A nanobody against a bacterial anti-anti-sigma factor

The target was a bacterial anti-anti-sigma factor, a type of protein that helps regulate transcription by opposing an anti-sigma factor. The binder was a nanobody, numbered here sequentially along its chain rather than by an antibody scheme.

Target sequence: MGVPLIEHDRYLLVPIQSRLTDTELSELRAALLRWVREQHPRGVMIDVTLLDVLDAYAVRTLSDVGHWARLGGAPTVVVGIRSEVAQAMDRFGLAFEEVATAPNWAEGLRVLAESA

Starting nanobody: QVQLVESGGGLVQPGGSLRLSCVASGFTFSDSIMNWFRQAPGKEREFVAGVIIIFGSTYYADSVKGRFTVSRDDAKNTVYLQMNSLKPEDTGVYYCKRHDYNSPDELWGQGTQVTVSS

Backbone model:
Amino acid sequence: MGVPLIEHDRYLLVPIQSRLTDTELSELRAALLRWVREQHPRGVMIDVTLLDVLDAYAVRTLSDVGHWARLGGAPTVVVGIRSEVAQAMDRFGLAFEEVATAPNWAEGLRVLAESA
Amino acid sequence: QVQLVESGGGLVQPGGSLRLSCVASGFTFSDSIMNWFRQAPGKEREFVAGVIIIFGSTYYADSVKGRFTVSRDDAKNTVYLQMNSLKPEDTGVYYCKRHDYNSPDELWGQGTQVTVSS
């Protein structure tokens, strides 16, 4: 799996570099949840700044990560949803559920710190 | 007056090396998440490597791991991409991209051409 998983100050930082196939998203989900189970991070931050689209499968998969990571003790935030991506999501009725969103890294880390 | 200026591109033989620079100005360098991208003719722009300046964490695309290294010089507000063992498939325009910890703003440089051929 080609998505970097970076640990900093016991947070798991996940900068997604390009659009992922459904298979790659499933693999990312599995890798993130394994990390949560094994390393017990303070939280997970998923950066989608580089993505120009988030389809239904991506939104569901990342929301699912948030759900299971929270049950494993790690709140999750998605950062960097571009305004045009958010508008498209709204038009197609897509929304992140059970995972927080924030506009940038600073706010995302603040959200995670408050959730702990 | 916010800008990124890439330099250091050129023509090099396979197996050779180049060092790219990205000089940043007009923003707080330590708040930056800096990425290198490349684009070959007729292809989509692809991620190469990045650094989270405040954390010092670097990360790489699988295709360049072990051959490319990101570094920085904070005093010069500069990020470098050291490219070793270059291959023809590394040919393209290399872009520096920045986004900020504290805002959704992103910024692209103009790019520098890298050509790897005999």

The site on the target combined strand residues Ile6, His8, Leu13 and Pro15, a helix bearing Trp105, Ala106 and Leu109, and loop residues including Pro4, Gln17, Thr49, Leu50, Arg82 and Asn104. All structures and outcomes below were computed, with each design judged at its predicted interface, and none was measured. The baseline was the best design at each point, initially the starting nanobody.

1. The first design combined F55Y in CDR2 with E106A in CDR3. The binder's Phe55 had rested against the target's His8 and Leu13, and its Glu106 had formed a salt bridge with the target's Arg82. Carrying both mutations, the binder was predicted to attach less firmly. No reliable pose emerged, so the cost of adding a hydroxyl could not be separated from that of removing the charge.

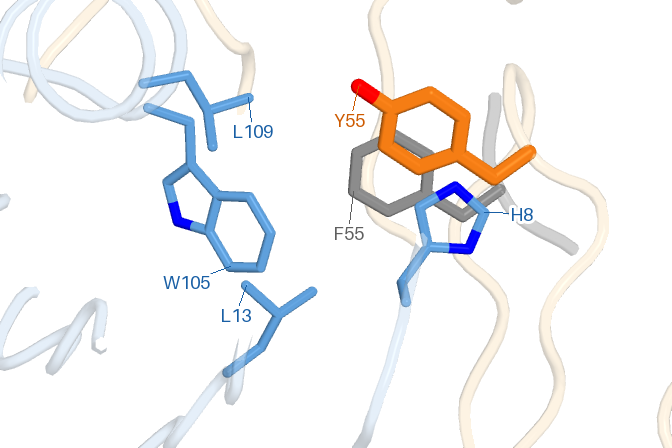
F55Y near the target's His8, Leu13, Trp105 and Leu109, with the old side chain gray, the new one orange and target residues blue. The close-ups each come from a single predicted structure, whose polar contacts are dashed; the text goes by what most predictions agree on, which may be fewer bonds.

2. Next came F55I and Y59H in CDR2, with P104Y in CDR3. Besides Phe55, these replaced the binder's Tyr59, which lay on the target's Pro4 and Ile6, and its Pro104, which had no consistent contact. With these changes, the binder was expected to bind worse. Its placement was uncertain, though shrinking the aromatic side chains could have weakened its hold on the target's strands.

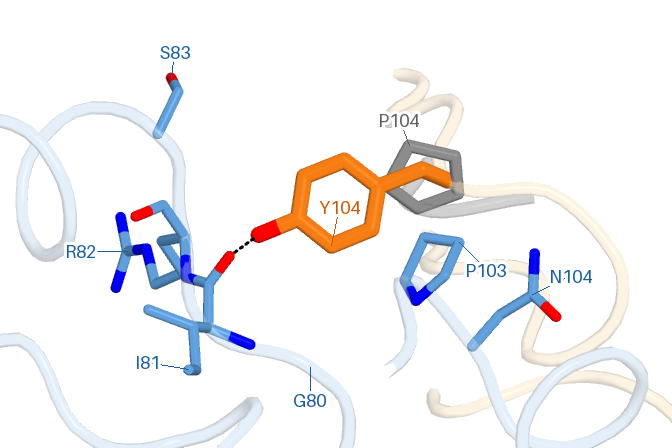
The binder's P104Y beside the target's Gly80, Arg82, Pro103 and Asn104.

3. F55L and S57V altered the binder's Phe55, against the target's His8 and Leu13, and its Ser57, which grazed the target's Ile6. The predicted effect on affinity was detrimental. Again there was no trustworthy pose. Both replacements were hydrophobic, so greasiness alone seemed insufficient here, and the flat ring of Phe55 may have mattered.

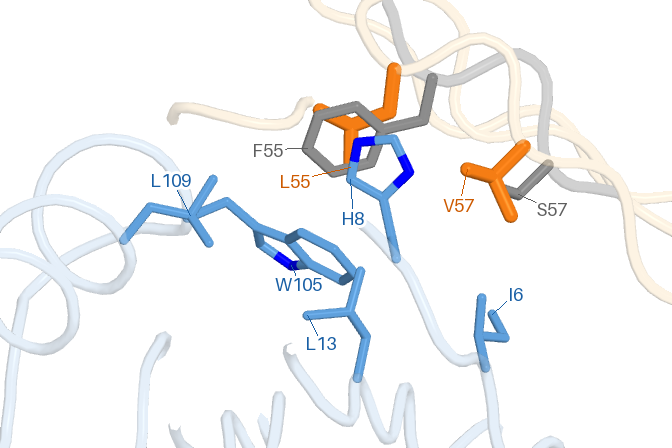
F55L and S57V with the target's Ile6, His8, Leu13 and Trp105.

4. I33T in CDR1 was paired with H99T in CDR3. The binder's Ile33 had leaned on the target's Trp105, while its His99 had hydrogen-bonded to the target's Asp47 and touched Thr49. When these were introduced, modelled binding improved greatly, and this design became the baseline. Thr33 now hydrogen-bonded to Trp105, and Thr99 stayed against Thr49. The binder's Tyr101 traded its backbone hydrogen bond with Trp105 for a hydrogen bond to Asp47, while its Ile54 and Phe55 reached the target's Ala106 and Met45, respectively. The smaller side chains may have let the loops settle differently.

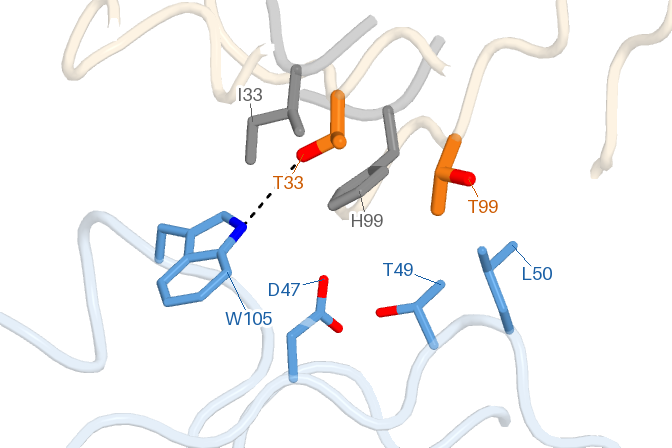
H99T and I33T with the target's Asp47, Thr49, Leu50 and Trp105.

5. T33I restored the binder's isoleucine in place of the threonine bonded to the target's Trp105, and S103T changed a CDR3 serine with no lasting contact. Carrying this pair, the binder was predicted to attach far less firmly. It could not be placed with confidence. Loss of the hydrogen bond was one possible reason, but neither mutation was tested alone.

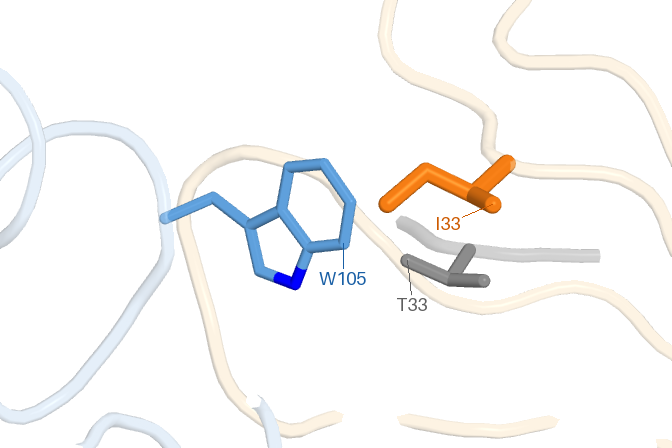
T33I beside the target's Trp105.

6. K97V, S103T and E106I all fell in CDR3. The binder's Lys97 had lain against the target's Leu50, Ser103 had been free, and Glu106 had paired with the target's Arg82. With all three, the binder was expected to bind better, and they were carried forward. Ile106 nestled against the target's Thr49, Leu50 and Arg82, while Val97 only brushed Leu50 and Thr103 brushed the target's Asn104. The binder's framework Phe37 gained contact with the target's Gln17 and Leu50, and its Tyr101 left Asp47. Nonpolar packing around Leu50 plausibly outweighed the lost salt bridge.

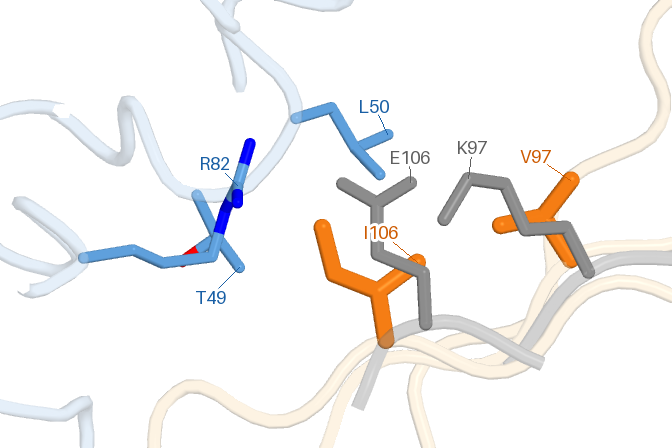
E106I and K97V with the target's Thr49, Leu50 and Arg82.

7. N35R in CDR1 and I52L in CDR2 replaced the binder's Asn35, hydrogen-bonded to the target's Gln17, and its Ile52, against the target's Trp105. The computed effect on affinity was unfavorable. Yet Arg35 kept the Gln17 bond, formed a salt bridge with the target's Asp47 and touched Leu50, and Leu52 added the target's Ile6. Only the contact between the binder's framework Phe47 and the target's Pro4 disappeared, so the contacts did not readily explain the result.

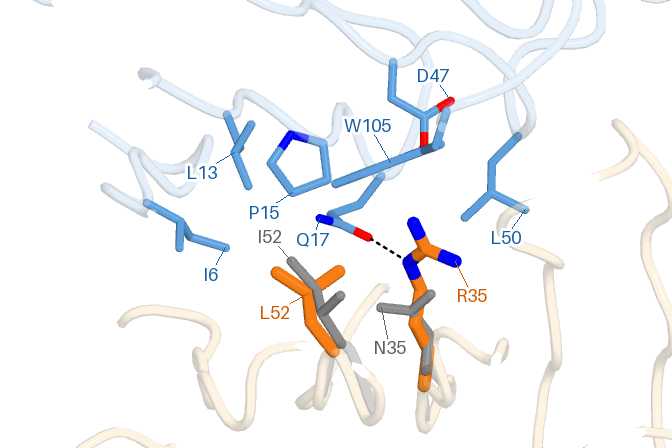
N35R and I52L among the target's Ile6, Gln17, Asp47, Leu50 and Trp105.

8. Y59S was combined with N102F. The binder's Tyr59 had covered the target's Pro4, Ile6 and Pro15, and its Asn102 had made a backbone hydrogen bond to the target's Asn104. With these in the baseline, predicted binding declined sharply. Ser59 no longer reached Pro15, and the binder's Thr99 lost the target's Thr49, although Phe102 kept the backbone bond and added the target's Ala106. Serine was probably too small to cover the proline-rich patch.

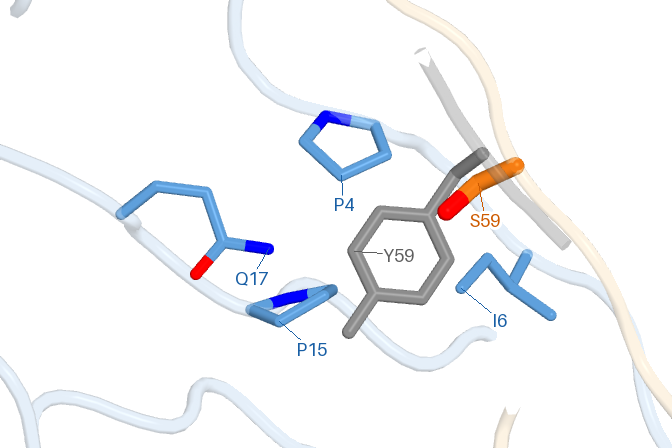
Y59S with the target's Pro4, Ile6, Pro15 and Gln17.

9. N35H and Y101L changed the binder's Asn35, partner of the target's Gln17, and its Tyr101, which now lay along the target's Trp105, Ala106 and Leu109 with backbone hydrogen bonds to Trp105 and Ala106. The binder carrying them was predicted to attach less firmly. Leu101 kept the backbone bonds but packed only against Trp105. His35 exchanged the Gln17 bond for contact with the target's Leu50, and the binder's Phe47 lost the target's Pro4. Thinner coverage of the helix or the missing hydrogen bond could have been responsible.

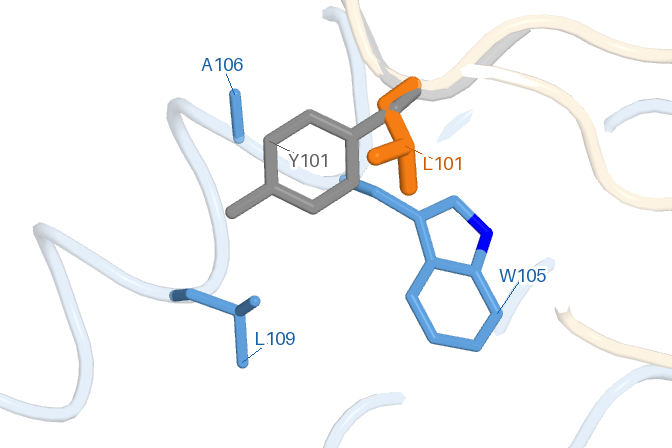
Y101L against the target's Trp105, Ala106 and Leu109.

10. T103S and I106E returned two binder positions to their starting residues. Thr103 had skimmed the target's Asn104, and Ile106 had sat against the target's Thr49, Leu50 and Arg82. With these reversions, the binder was expected to bind much worse. Glu106 regained the Arg82 salt bridge and still touched Leu50 but lost Thr49. Ser103 made no stable contact, and the binder's Phe37 lost the target's Gln17. Val97 remained, so K97V alone apparently did not account for the gain in design 6. An exposed salt bridge competes with water and may have been worth less than isoleucine's packing.

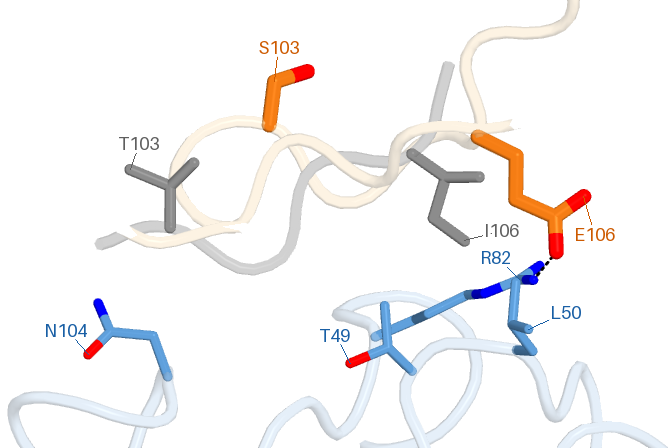
I106E and T103S with the target's Thr49, Leu50, Arg82 and Asn104.

11. Y59E and I106W replaced the binder's Tyr59, on the target's Pro4, Ile6 and Pro15, and its Ile106, on the target's Thr49, Leu50 and Arg82. The predicted effect on affinity was strongly detrimental. Without a dependable pose the cause remained open, but a carboxylate would suit the nonpolar patch poorly, and tryptophan may have been too bulky.

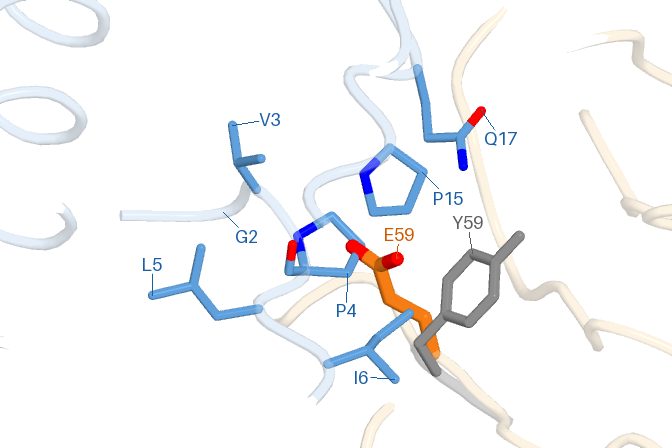
Y59E, laid onto the baseline's pose, with the target's Pro4, Ile6, Pro15 and Gln17.

12. F55Y, T99F and I106S came together. The binder's Phe55 had contacted the target's His8, Leu13 and Trp105, while its Thr99 and Ile106 shared the target's Thr49 and Leu50, with Ile106 also reaching Arg82. Once these were introduced, modelled binding fell steeply. The pose was unresolved. Crowding at position 99, lost packing at 106 or the hydroxyl at 55 could each have contributed.

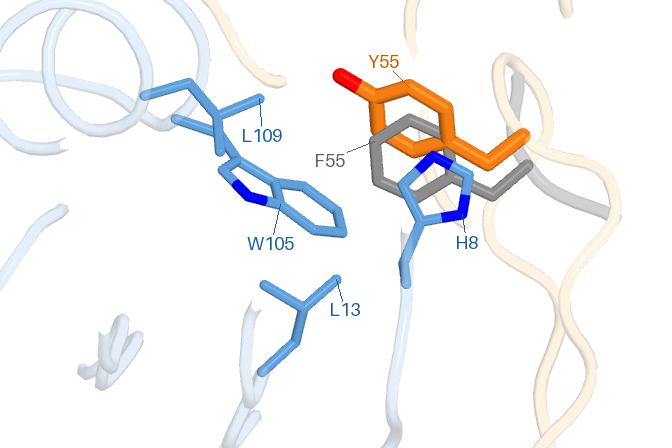
F55Y with the target's His8, Leu13, Trp105 and Leu109.

13. T33I was tried again, now with T103N. In this baseline the binder's Thr33 no longer held a consistent contact, and its Thr103 just met the target's Asn104. Carrying these mutations, the binder was predicted to attach more firmly, and it became the baseline. Ile33 rested on the target's Trp105, Asn103 still grazed Asn104, and the binder's Pro104 gained the target's Arg82. The contrast with design 5 suggested that context mattered: here T33I had no steady hydrogen bond to sacrifice, though its partner mutation also differed.

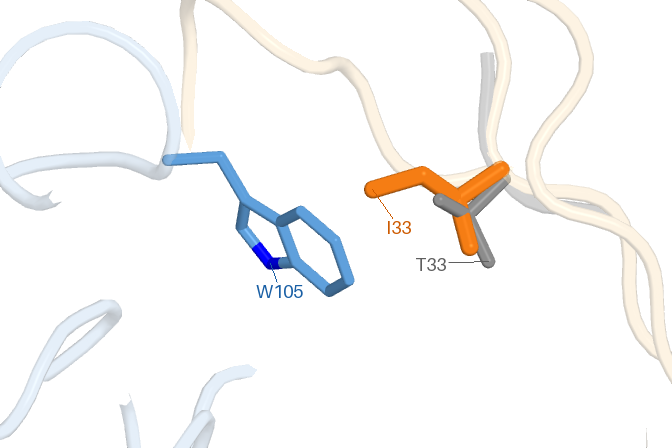
T33I next to the target's Trp105.

14. Y59H and I106G again changed the binder's tyrosine over the target's Pro4, Ile6 and Pro15 and its isoleucine against the target's Thr49, Leu50 and Arg82. With both made, the binder was expected to bind far worse. No convincing pose was found. Histidine is smaller and more polar than tyrosine, and glycine has no side chain, so both patches probably lost cover.

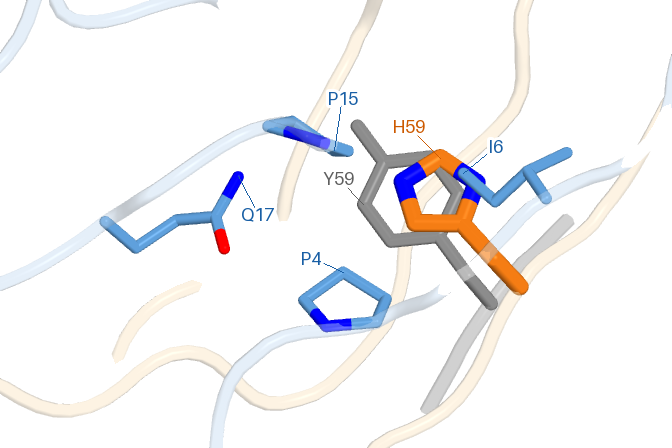
Y59H with the target's Pro4, Ile6, Pro15 and Gln17.

15. F55L was paired with Y101D. The binder's Phe55 by now spanned the target's His8, Leu13, Trp105 and Leu109, and its Tyr101 lay along Trp105, Ala106 and Leu109. The computed effect on affinity was severely detrimental. Leu55 retained only His8, and Asp101 kept the backbone bonds but packed only against Trp105. The binder's Asn35, Phe47 and Pro104 also lost the target's Gln17, Pro4 and Arg82, respectively. Removing both rings likely uncovered the hydrophobic face of the helix.

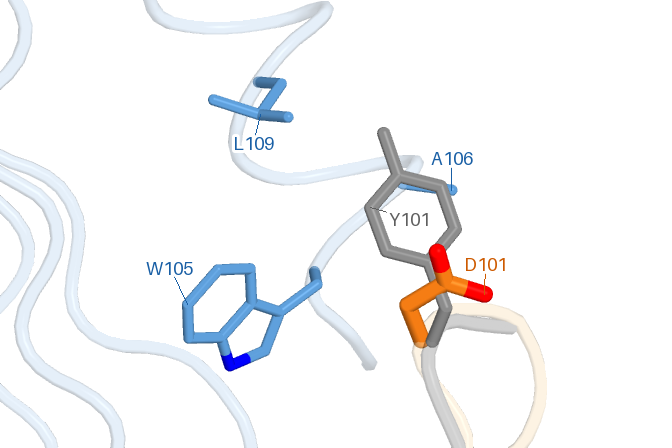
Y101D with the target's Trp105, Ala106 and Leu109.

16. I33A, Y101R and N103I replaced the binder's Ile33 on the target's Trp105, its Tyr101 along the target's helix, and its Asn103 near the target's Asn104. When these entered the baseline, predicted binding declined greatly. Ala33 and Ile103 made no lasting contacts, and Arg101 left the helix and its backbone bonds for the target's Thr49. The binder's Asn102, Pro104 and Ile106 lost the target's Asn104, Arg82 and Thr49, respectively, although its Ile52 and Ile54 gained the target's Leu13 and Ala106. CDR3 seemed to have lost its anchorage.

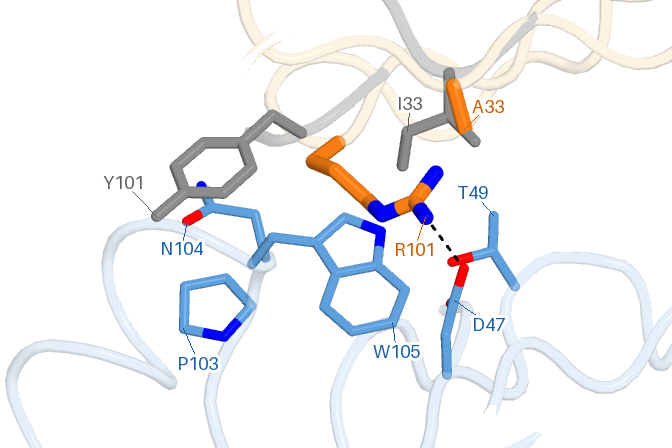
Y101R and I33A, with the baseline binder laid onto the new pose, near the target's Asp47, Thr49, Asn104 and Trp105.

The best overall was design 13, which had a confidently modelled interface and was predicted to bind far better than the start. It carried K97V, H99T, S103N and E106I, with position 33 back at isoleucine.

Final nanobody: QVQLVESGGGLVQPGGSLRLSCVASGFTFSDSIMNWFRQAPGKEREFVAGVIIIFGSTYYADSVKGRFTVSRDDAKNTVYLQMNSLKPEDTGVYYCVRTDYNNPDILWGQGTQVTVSS

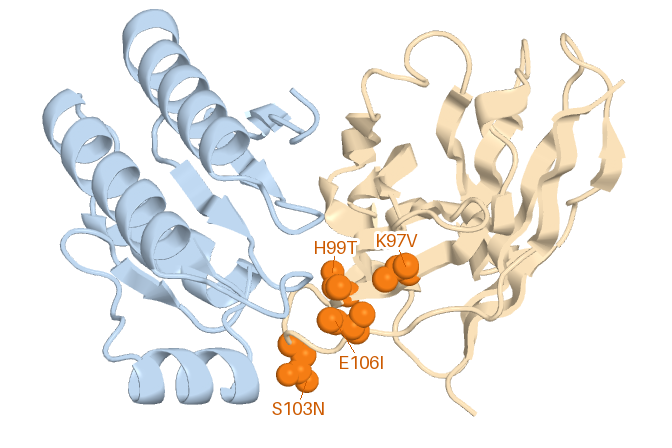
The final complex, with the target pale blue, the binder pale orange and side chains that differ from the start as orange spheres.

The predictions favored broad nonpolar cover of this target, with the caveat that no mutation was tested alone. On the binder, that meant Tyr101 along the target's Trp105, Ala106 and Leu109, Phe55 bridging that helix to His8 and Leu13, and Tyr59 over Pro4, Ile6 and Pro15. The binder's Ile33 and Ile52 flanked the target's Trp105, although threonine also served at 33 in an earlier context.

Around the target's Thr49, Leu50 and Arg82, the models preferred a compact threonine at binder position 99 and a branched, hydrophobic isoleucine at 106, supported by framework Phe37. The favored polar contacts ran from the binder's Asn35 to the target's Gln17, and through backbone hydrogen bonds from binder positions 101 and 102 to the target's Asn104, Trp105 and Ala106. The predictions argued against smaller or charged replacements for the aromatics at 55, 59 and 101, against tyrosine at 55, and against tiny or very bulky residues at 106. Designs that added a salt bridge to the target's Asp47 or restored the one to Arg82 were also predicted to bind less well.